The target is an Arm DNA-binding domain-containing protein from Flavobacteriaceae, possibly a single domain of it: MNKHKIRVLFVIALNRIKKNNQAPIYCRITYNKKRKKFSTGIFINPDDWNSKQQIAKPPNKYKNLNTQLSLISQKINEAFLMLQILPNG

The starting binder is a nanobody of 121 residues: QVQLVESGGGLVQAGGSLRLSCAASGYTDNIILVGWFRQAPGKEREGVAAMDFIAGRTLYADSVKGRFTISRDKGKNTVYLQMDSLKPEDTATYYCAAFEIGVFSSEPYQWGQGTQVTVSS

Predicted complex (target, then binder):
């Protein structure tokens, strides 16, 4: 049994904001007390990002962006879950 | 994005050893885990071993624990599966698969073509 859960957090890199007021969103993965950030390729105006709720607002403006983030998180969780249910399984 | 090439399969007697390689090319910085899978004729594909690229933890199916070892060579972008004490029931096509962040397609996993391992009794 794996004692450590995988955690996925989207973080805005304000130190990399572009002149058009778009900042990159990174995916920070925490697993087994280690963490690593990965590029999502997605950008957001930081004023529109709610870090506590992990969503871009307003939702009707950002439906596609929020769907992409949800899919990234879902696929990461599914990949790690699949490893834990190796068949013999 | 990444392409995977497996090698190292072959015919071996029971009790023997083989070392499989999974070489990755392309942009590898967004790979978060690599797994080895196998499929024997008439059976479902099953997971054998995996390594995450966050903490470096390895996982093994119970049927191979203690016999198989997954490892990585960062300098060559290669993941290995050392298979020792092979049994006829290990006979299968072996595949590696990489899971990448940021790939938005119906197939986010990149799979190799597979390499045949045949263990004679």
């Amino acid at each position: 049994m794996n004692k450590h859960k995988i955690r996925v957090l989207f973080v805005i890199a304000l130190n990399r904001i572009k002149k058009n007021n778009q900042a990159p969103i990174y995916c920070r993965i925490t697993y087994n007390k280690k963490r690593k950030k990965f590029s999502t390729g997605i950008f957001i105006n930081p004023d529109d990002w709610n870090s506590k709720q992990q969503i871009a607002k307003p939702p009707n403006k950002y439906k596609n962006l929020n769907t992409q983030l949800s899919l990234i998180s879902q696929k990461i969780n599914e990949a790690f879950l699949m490893l834990q249910i190796l068949p013999n399984g | 994005q990444v392409q995977l090439v497996e090698s190292g399969g072959g015919l071996v007697q029971a009790g023997g050893s083989l070392r499989l390689s999974c070489a990755a090319s392309g942009y590898t910085d967004n790979i978060i885990l690599v797994g080895w899978f196998r499929q024997a004729p008439g059976k479902e594909r099953e997971g054998v071993a995996a390594m995450d690229f966050i903490a470096g933890r390895t996982l093994y199916a119970d049927s191979v624990k203690g016999r198989f070892t997954i490892s990585r060579d960062k300098g060559k972008n290669t993941v290995y599966l050392q298979m020792d004490s092979l049994k006829p029931e290990d006979t299968a096509t072996y595949y590696c698969a990489a899971f990448e962040i940021g790939v938005f397609s119906s197939e986010p996993y990149q799979w190799g073509q597979g390499t045949q391992v045949t263990v004679s009794s």

The site combines a target helix, carrying Ile72, Lys75, Ile76, Ala79, Phe80 and Leu83, with strands carrying Ile29, Tyr31 and Phe38. All three of the nanobody's binding loops, CDR1 to CDR3, reach this largely hydrophobic surface. Residues are numbered sequentially along each chain, not by an antibody scheme.

Every structure and outcome here is computed, not measured. Each trial mutates the baseline, meaning the best binder so far, and is compared with it.

## Trial 1: D29A and N30S

In the binder's CDR1, Asp29 grazes the target's Phe38, and Asn30 hydrogen-bonds to the backbone of target Ser39. Shortening both is predicted to impair binding, and the model finds no reliable pose. Serine may be too short to keep the hydrogen bond, though either mutation could be responsible.

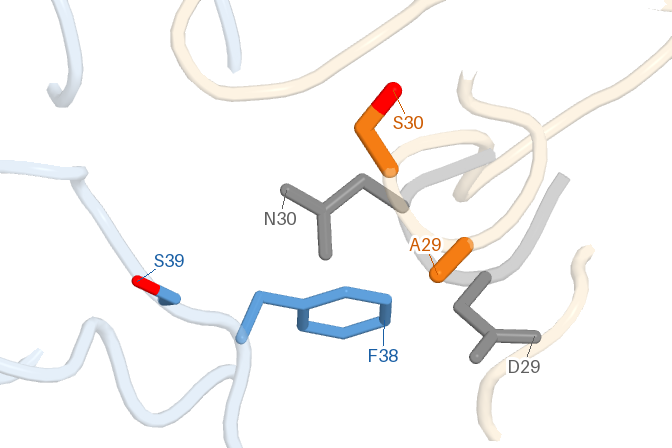
D29A and N30S beside target Phe38 and Ser39, with old side chains gray, new ones orange and target residues blue. Each close-up shows one of several predicted models, with close polar atoms joined by dashes; only those that persist from model to model count as bonds in the text.

## Trial 2: Y109F

This mutation removes the hydroxyl from CDR3's Tyr109, which rests against target Met82. Predicted affinity is essentially unchanged. Phenylalanine keeps the contact, suggesting the hydroxyl adds little. The baseline retains tyrosine.

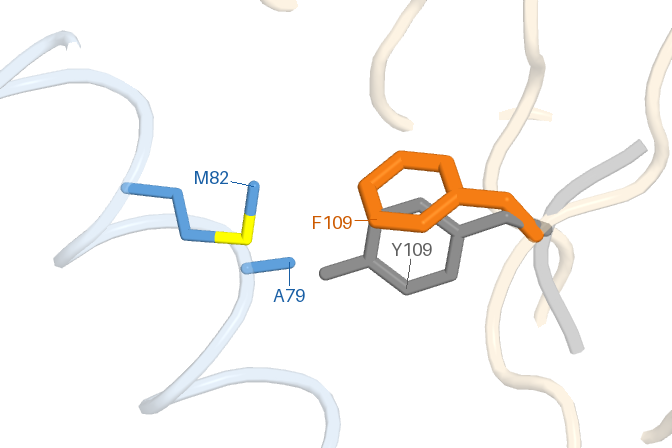
Y109F with target Ala79 and Met82.

## Trial 3: I54Y and Y109A

CDR2's Ile54 nestles among target Ile29, Tyr31, Lys34, Arg35 and Phe38, while binder Tyr109 meets target Met82. The variant is a far poorer predicted binder, with no dependable pose. Tyrosine could crowd the space around position 54, and alanine gives up the ring at 109.

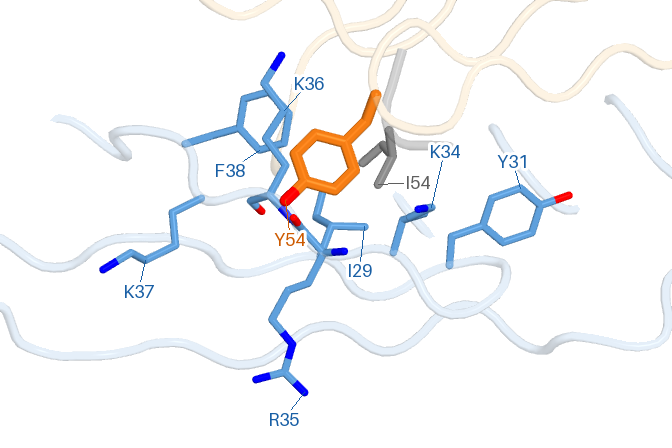
I54Y, laid onto the earlier design's pose, among target Ile29, Tyr31, Lys34 and Phe38.

## Trial 4: I54M and I101G

Binder Ile54 now becomes methionine, and CDR3's Ile101, which touches target Phe38 and Ile76, becomes glycine. Predicted affinity decreases sharply, and the binder's placement is uncertain. Glycine removes a hydrophobic side chain and loosens the loop, while flexible methionine may fit less snugly than isoleucine.

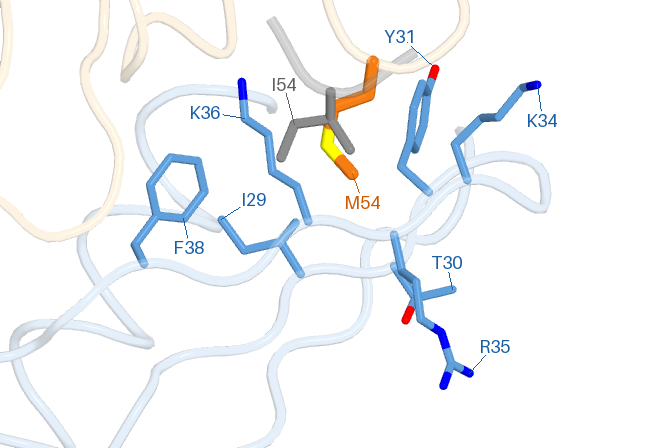
I54M with target Ile29, Tyr31, Lys34 and Phe38.

## Trial 5: A55Y and R57N

In CDR2, Ala55 lies against target Asn32 and Lys34, and Arg57 also touches that asparagine. With both replaced, the design is much less likely to bind, by the model. No trustworthy pose emerges, so added bulk at 55 and lost reach at 57 both remain possible causes.

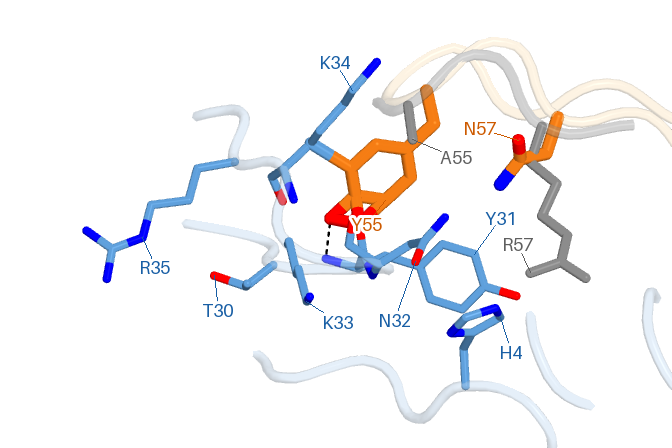
A55Y and R57N near target Tyr31, Asn32 and Lys34.

## Trial 6: L33T

CDR1's Leu33 sits on the target helix at Ala79, Phe80 and Leu83. Threonine is inferior by the score and leaves the pose unresolved. A shorter, more polar side chain probably covers this greasy patch poorly.

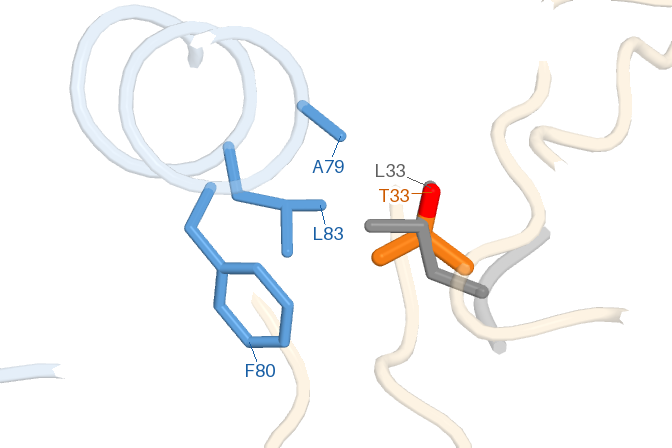
L33T facing target Ala79, Phe80 and Leu83.

## Trial 7: L33S and Y109F

The same binder leucine becomes serine, and Tyr109, next to target Met82, again becomes phenylalanine. The pair is predicted to impair binding severely, with no convincing pose. Since Y109F alone was neutral, serine is the likely cause. It offers the helix even less nonpolar surface than threonine.

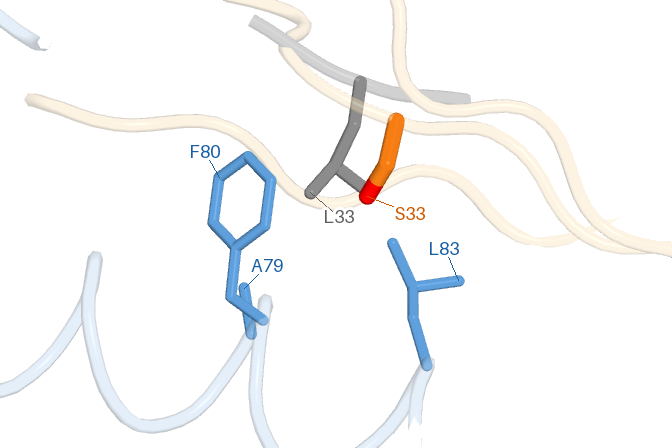
L33S facing target Ala79, Phe80 and Leu83.

## Trial 8: A50F and L59V

CDR2's Ala50 and Leu59 both touch target Leu83. Enlarging the first and trimming the second gives a better predicted binder, and both mutations enter the baseline.

Phe50 spans target Met82, Leu83 and Leu86, and Val59 meets the same two leucines. Wider hydrophobic coverage at the end of the helix plausibly outweighs two lost contacts: binder Leu33 with target Phe80, and binder Tyr109 with target Met82. Neither mutation can take the credit alone.

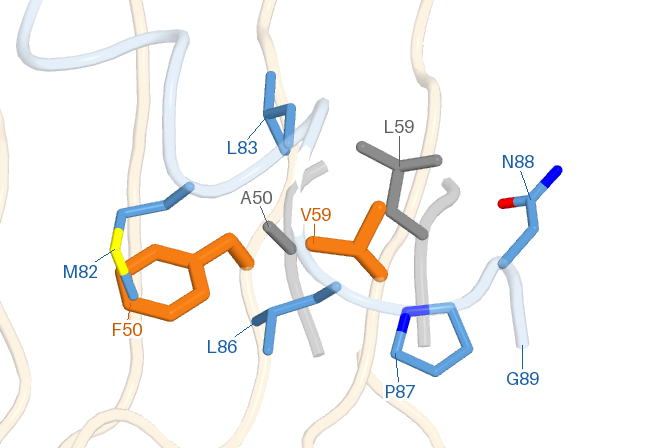
A50F and L59V around target Met82, Leu83 and Leu86.

## Trial 9: D29L and S105R

Binder Asp29 only brushes target Phe38, and in this baseline CDR3's Ser105 only brushes target Lys75. The variant is about level by the score and is not kept.

Leu29 remains peripheral, and Arg105 finds no lasting partner. Binder Ile54 gains contact with target Arg35, and binder Tyr109 hydrogen-bonds to the backbone of target Ala79, without evident net benefit.

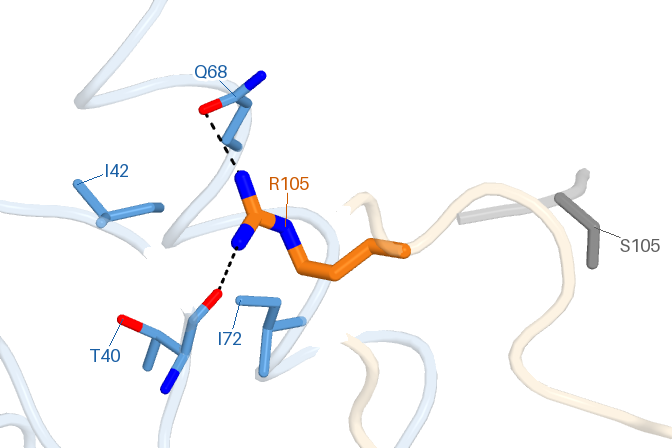
S105R, with the old binder laid onto the new pose, and target Thr40, Ile42, Gln68 and Ile72.

## Trial 10: P108L

CDR3's Pro108 makes no consistent contact with the target. With leucine there, predicted affinity increases, and the mutation is carried forward.

Leu108 lies against target Lys75, Glu78 and Ala79, although binder Ile54 loses touch with target Lys36. Lysine and glutamate have nonpolar stems beneath their charged tips, which probably give leucine a useful surface. Removing proline may also relax the loop.

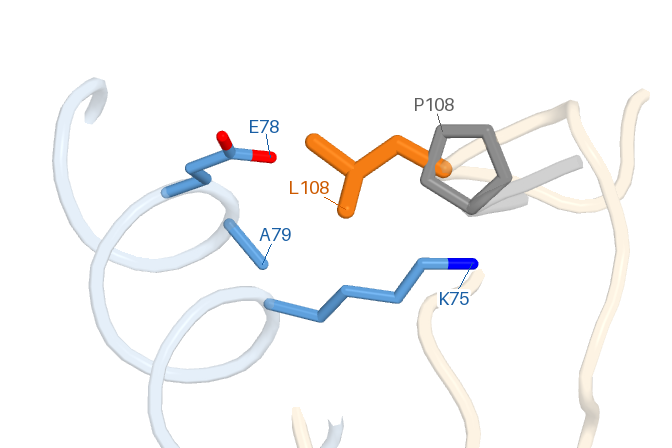
P108L against target Lys75, Glu78 and Ala79.

## Trial 11: V59L and L108F

Binder Val59, on target Leu83 and Leu86, reverts to leucine. Binder Leu108, on target Lys75, Glu78 and Ala79, becomes phenylalanine. The result is less likely to bind, by the model.

Leu59 keeps the same partners, but Phe108 trades target Glu78 and Ala79 for Ile72. Binder Ser105 also loses a backbone hydrogen bond to target Lys75. These shifts suggest the ring unsettles CDR3, though V59L may contribute.

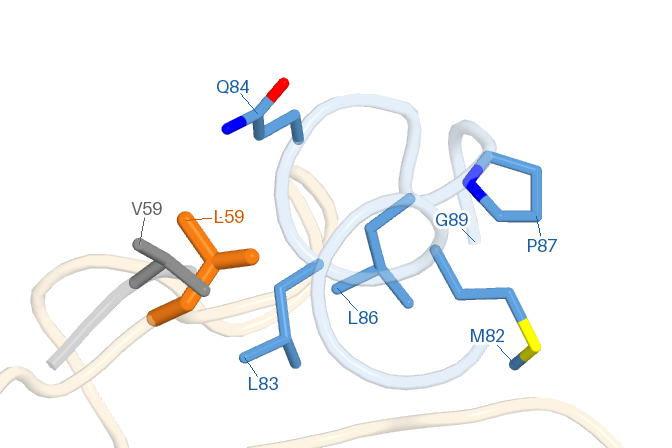
V59L near target Leu83 and Leu86.

## Trial 12: R57A and F104Y

Binder Arg57 now leans on target His4 and Tyr31 and hydrogen-bonds to both. CDR3's Phe104 contacts target Gln68, Leu71 and Ile72. Mutating the two yields a poorer predicted binder.

Ala57 merely skims target Asn32, Tyr104 has no stable contact, and binder Ala55 leaves target Tyr31. A new backbone hydrogen bond between binder Tyr60 and target Pro87 apparently cannot offset these losses.

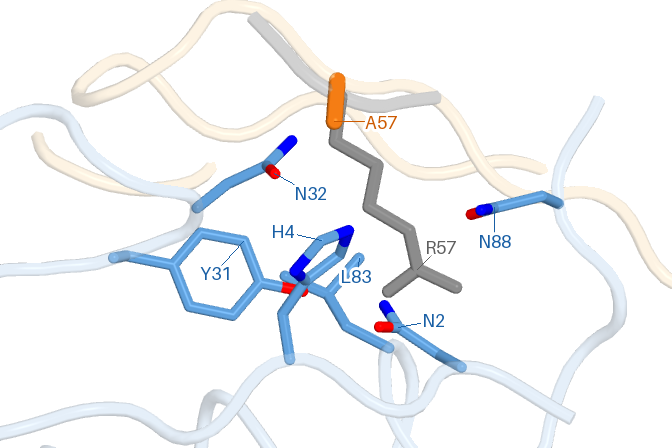
R57A with target His4, Tyr31 and Asn32.

## Trial 13: R57Y and T58N

Binder Arg57, bonded to target His4 and Tyr31, becomes tyrosine, while its neighbor Thr58, with no regular target contact, becomes asparagine. Predicted affinity decreases.

Tyr57 hydrogen-bonds to target Asn88 instead, and Asn58 stays unengaged. Every replacement of Arg57 so far has come with a second mutation, but the pattern suggests that its long, hydrogen-bonding side chain suits this spot.

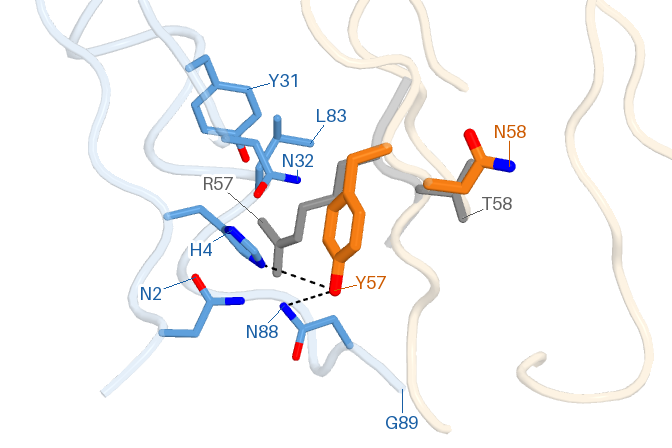
R57Y and T58N near target His4, Tyr31 and Asn88.

## Trial 14: I54R

This time binder Ile54, surrounded by target Ile29, Tyr31, Lys34 and Phe38, changes alone. Arginine is far inferior by the score, and the model cannot settle on a pose. It would bring a positive charge into a hydrophobic niche rimmed by lysines and an arginine. Together with the tyrosine and methionine variants, this hints at a need for a compact, branched, nonpolar side chain.

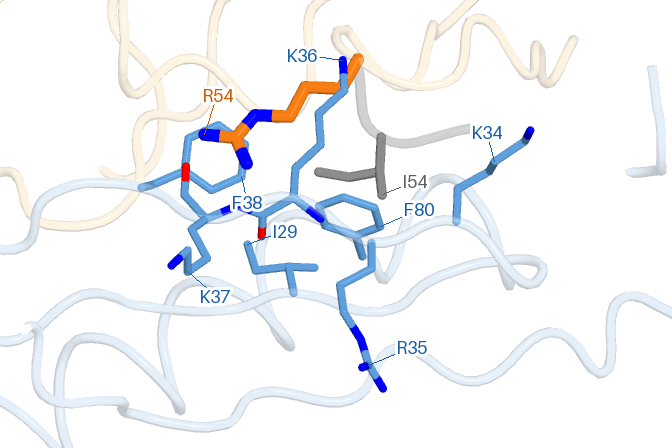
I54R, laid onto the earlier design's pose, among target Ile29, Lys34, Arg35 and Phe38.

## Trial 15: D52E and G102R

CDR2's Asp52 sits against target Tyr31 and Phe80, while CDR3's Gly102 has no persistent partner. The two mutations together are predicted to impair binding.

Glu52 adds target Leu83, Arg102 grazes target Lys75, and binder Ile101 gains target Cys27 and Ile72. Meanwhile, binder Ala55 and Arg57 lose packing against target Tyr31 and His4, respectively. Charge repulsion or a shifted CDR2 might matter, but the contacts give no clear explanation.

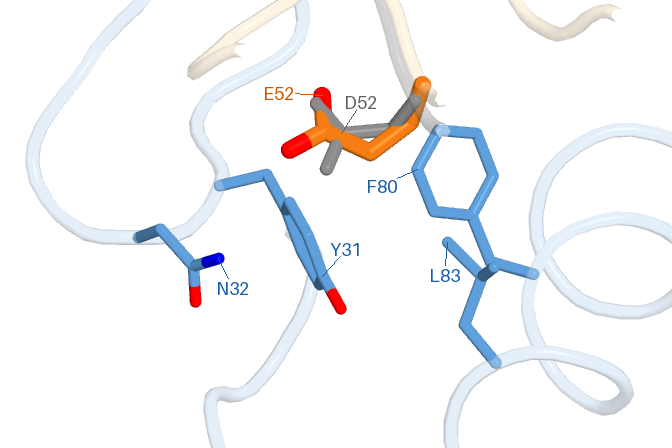
D52E with target Tyr31, Phe80 and Leu83.

## Trial 16: N30T

Binder Asn30 rests on target Phe38 and hydrogen-bonds to the backbone of target Ser39. Threonine makes the design less likely to bind, by the model. It loses the hydrogen bond and scarcely reaches the phenylalanine. Like serine in trial 1, it probably lacks the reach of asparagine's amide.

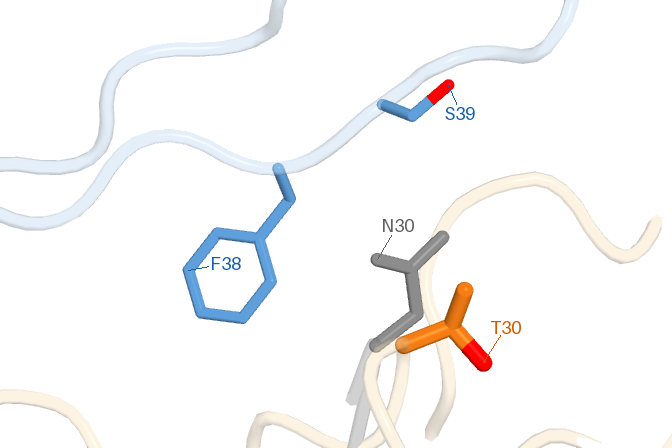
N30T beside target Phe38 and Ser39.

## Trial 17: I32P and F99L

CDR1's Ile32 touches target Ile29, Phe38, Ile76 and Phe80, and CDR3's Phe99 lies on target Lys75, Ile76 and Ala79. This variant is superior by the score, so both mutations are kept.

Pro32 retains only target Ile29 and Phe38, while Leu99 keeps its predecessor's partners. Binder Ile54 gains target Arg35 and Phe80, and binder Val103 forms a backbone hydrogen bond to target Lys75, though binder Ala55 loses target Tyr31. Smaller side chains may let the loops settle closer, and proline may stiffen CDR1, but the two effects cannot be separated.

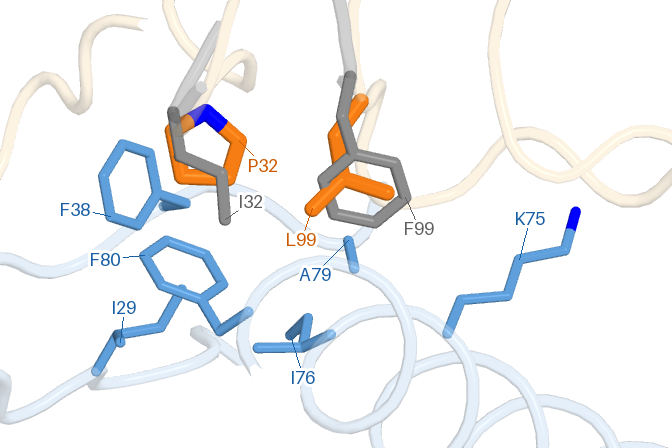
I32P and F99L with target Ile29, Phe38, Lys75, Ile76, Ala79 and Phe80.

## The resulting design

The best design overall comes from trial 17 and carries I32P, A50F, L59V, F99L and P108L: QVQLVESGGGLVQAGGSLRLSCAASGYTDNIPLVGWFRQAPGKEREGVAFMDFIAGRTVYADSVKGRFTISRDKGKNTVYLQMDSLKPEDTATYYCAALEIGVFSSELYQWGQGTQVTVSS

It is a far better predicted binder than the starting nanobody, and its interface is modelled with confidence.

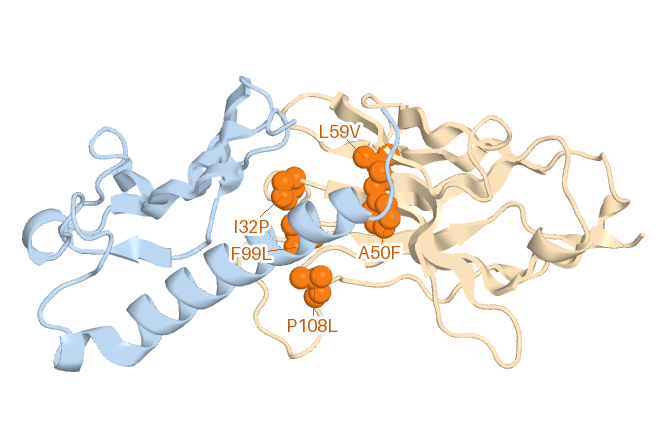
The final complex, with the target pale blue, the binder pale orange and side chains that differ from the start as orange spheres.

## What this target wants

The predictions favor well-fitted hydrophobic side chains along the target helix. Binder Leu33 covers target Ala79, Phe80 and Leu83, and the binder's Phe50 and Val59 extend that coverage to target Leu86. The binder's Leu99 and Leu108 lie around target Lys75 and Ala79, with Phe104 farther along at target Ile72. On the strand side, binder Ile54 appears especially important, joining binder Pro32 and Ile101 around target Phe38.

Polar contacts border this core. The model prefers asparagine at binder position 30, within reach of the target backbone, and arginine at 57, bonded to target His4 and Tyr31. In the final pose, the backbones of binder Val103, Ser105 and Glu107 all hydrogen-bond to target Lys75.

The predictions argue most directly against small polar residues at binder position 33, arginine at 54 and threonine at 30. Paired mutations also suggest avoiding glycine at 101 and large rings at 54, 55 and 108. Binder positions 29 and 105 and the hydroxyl of Tyr109 look more forgiving.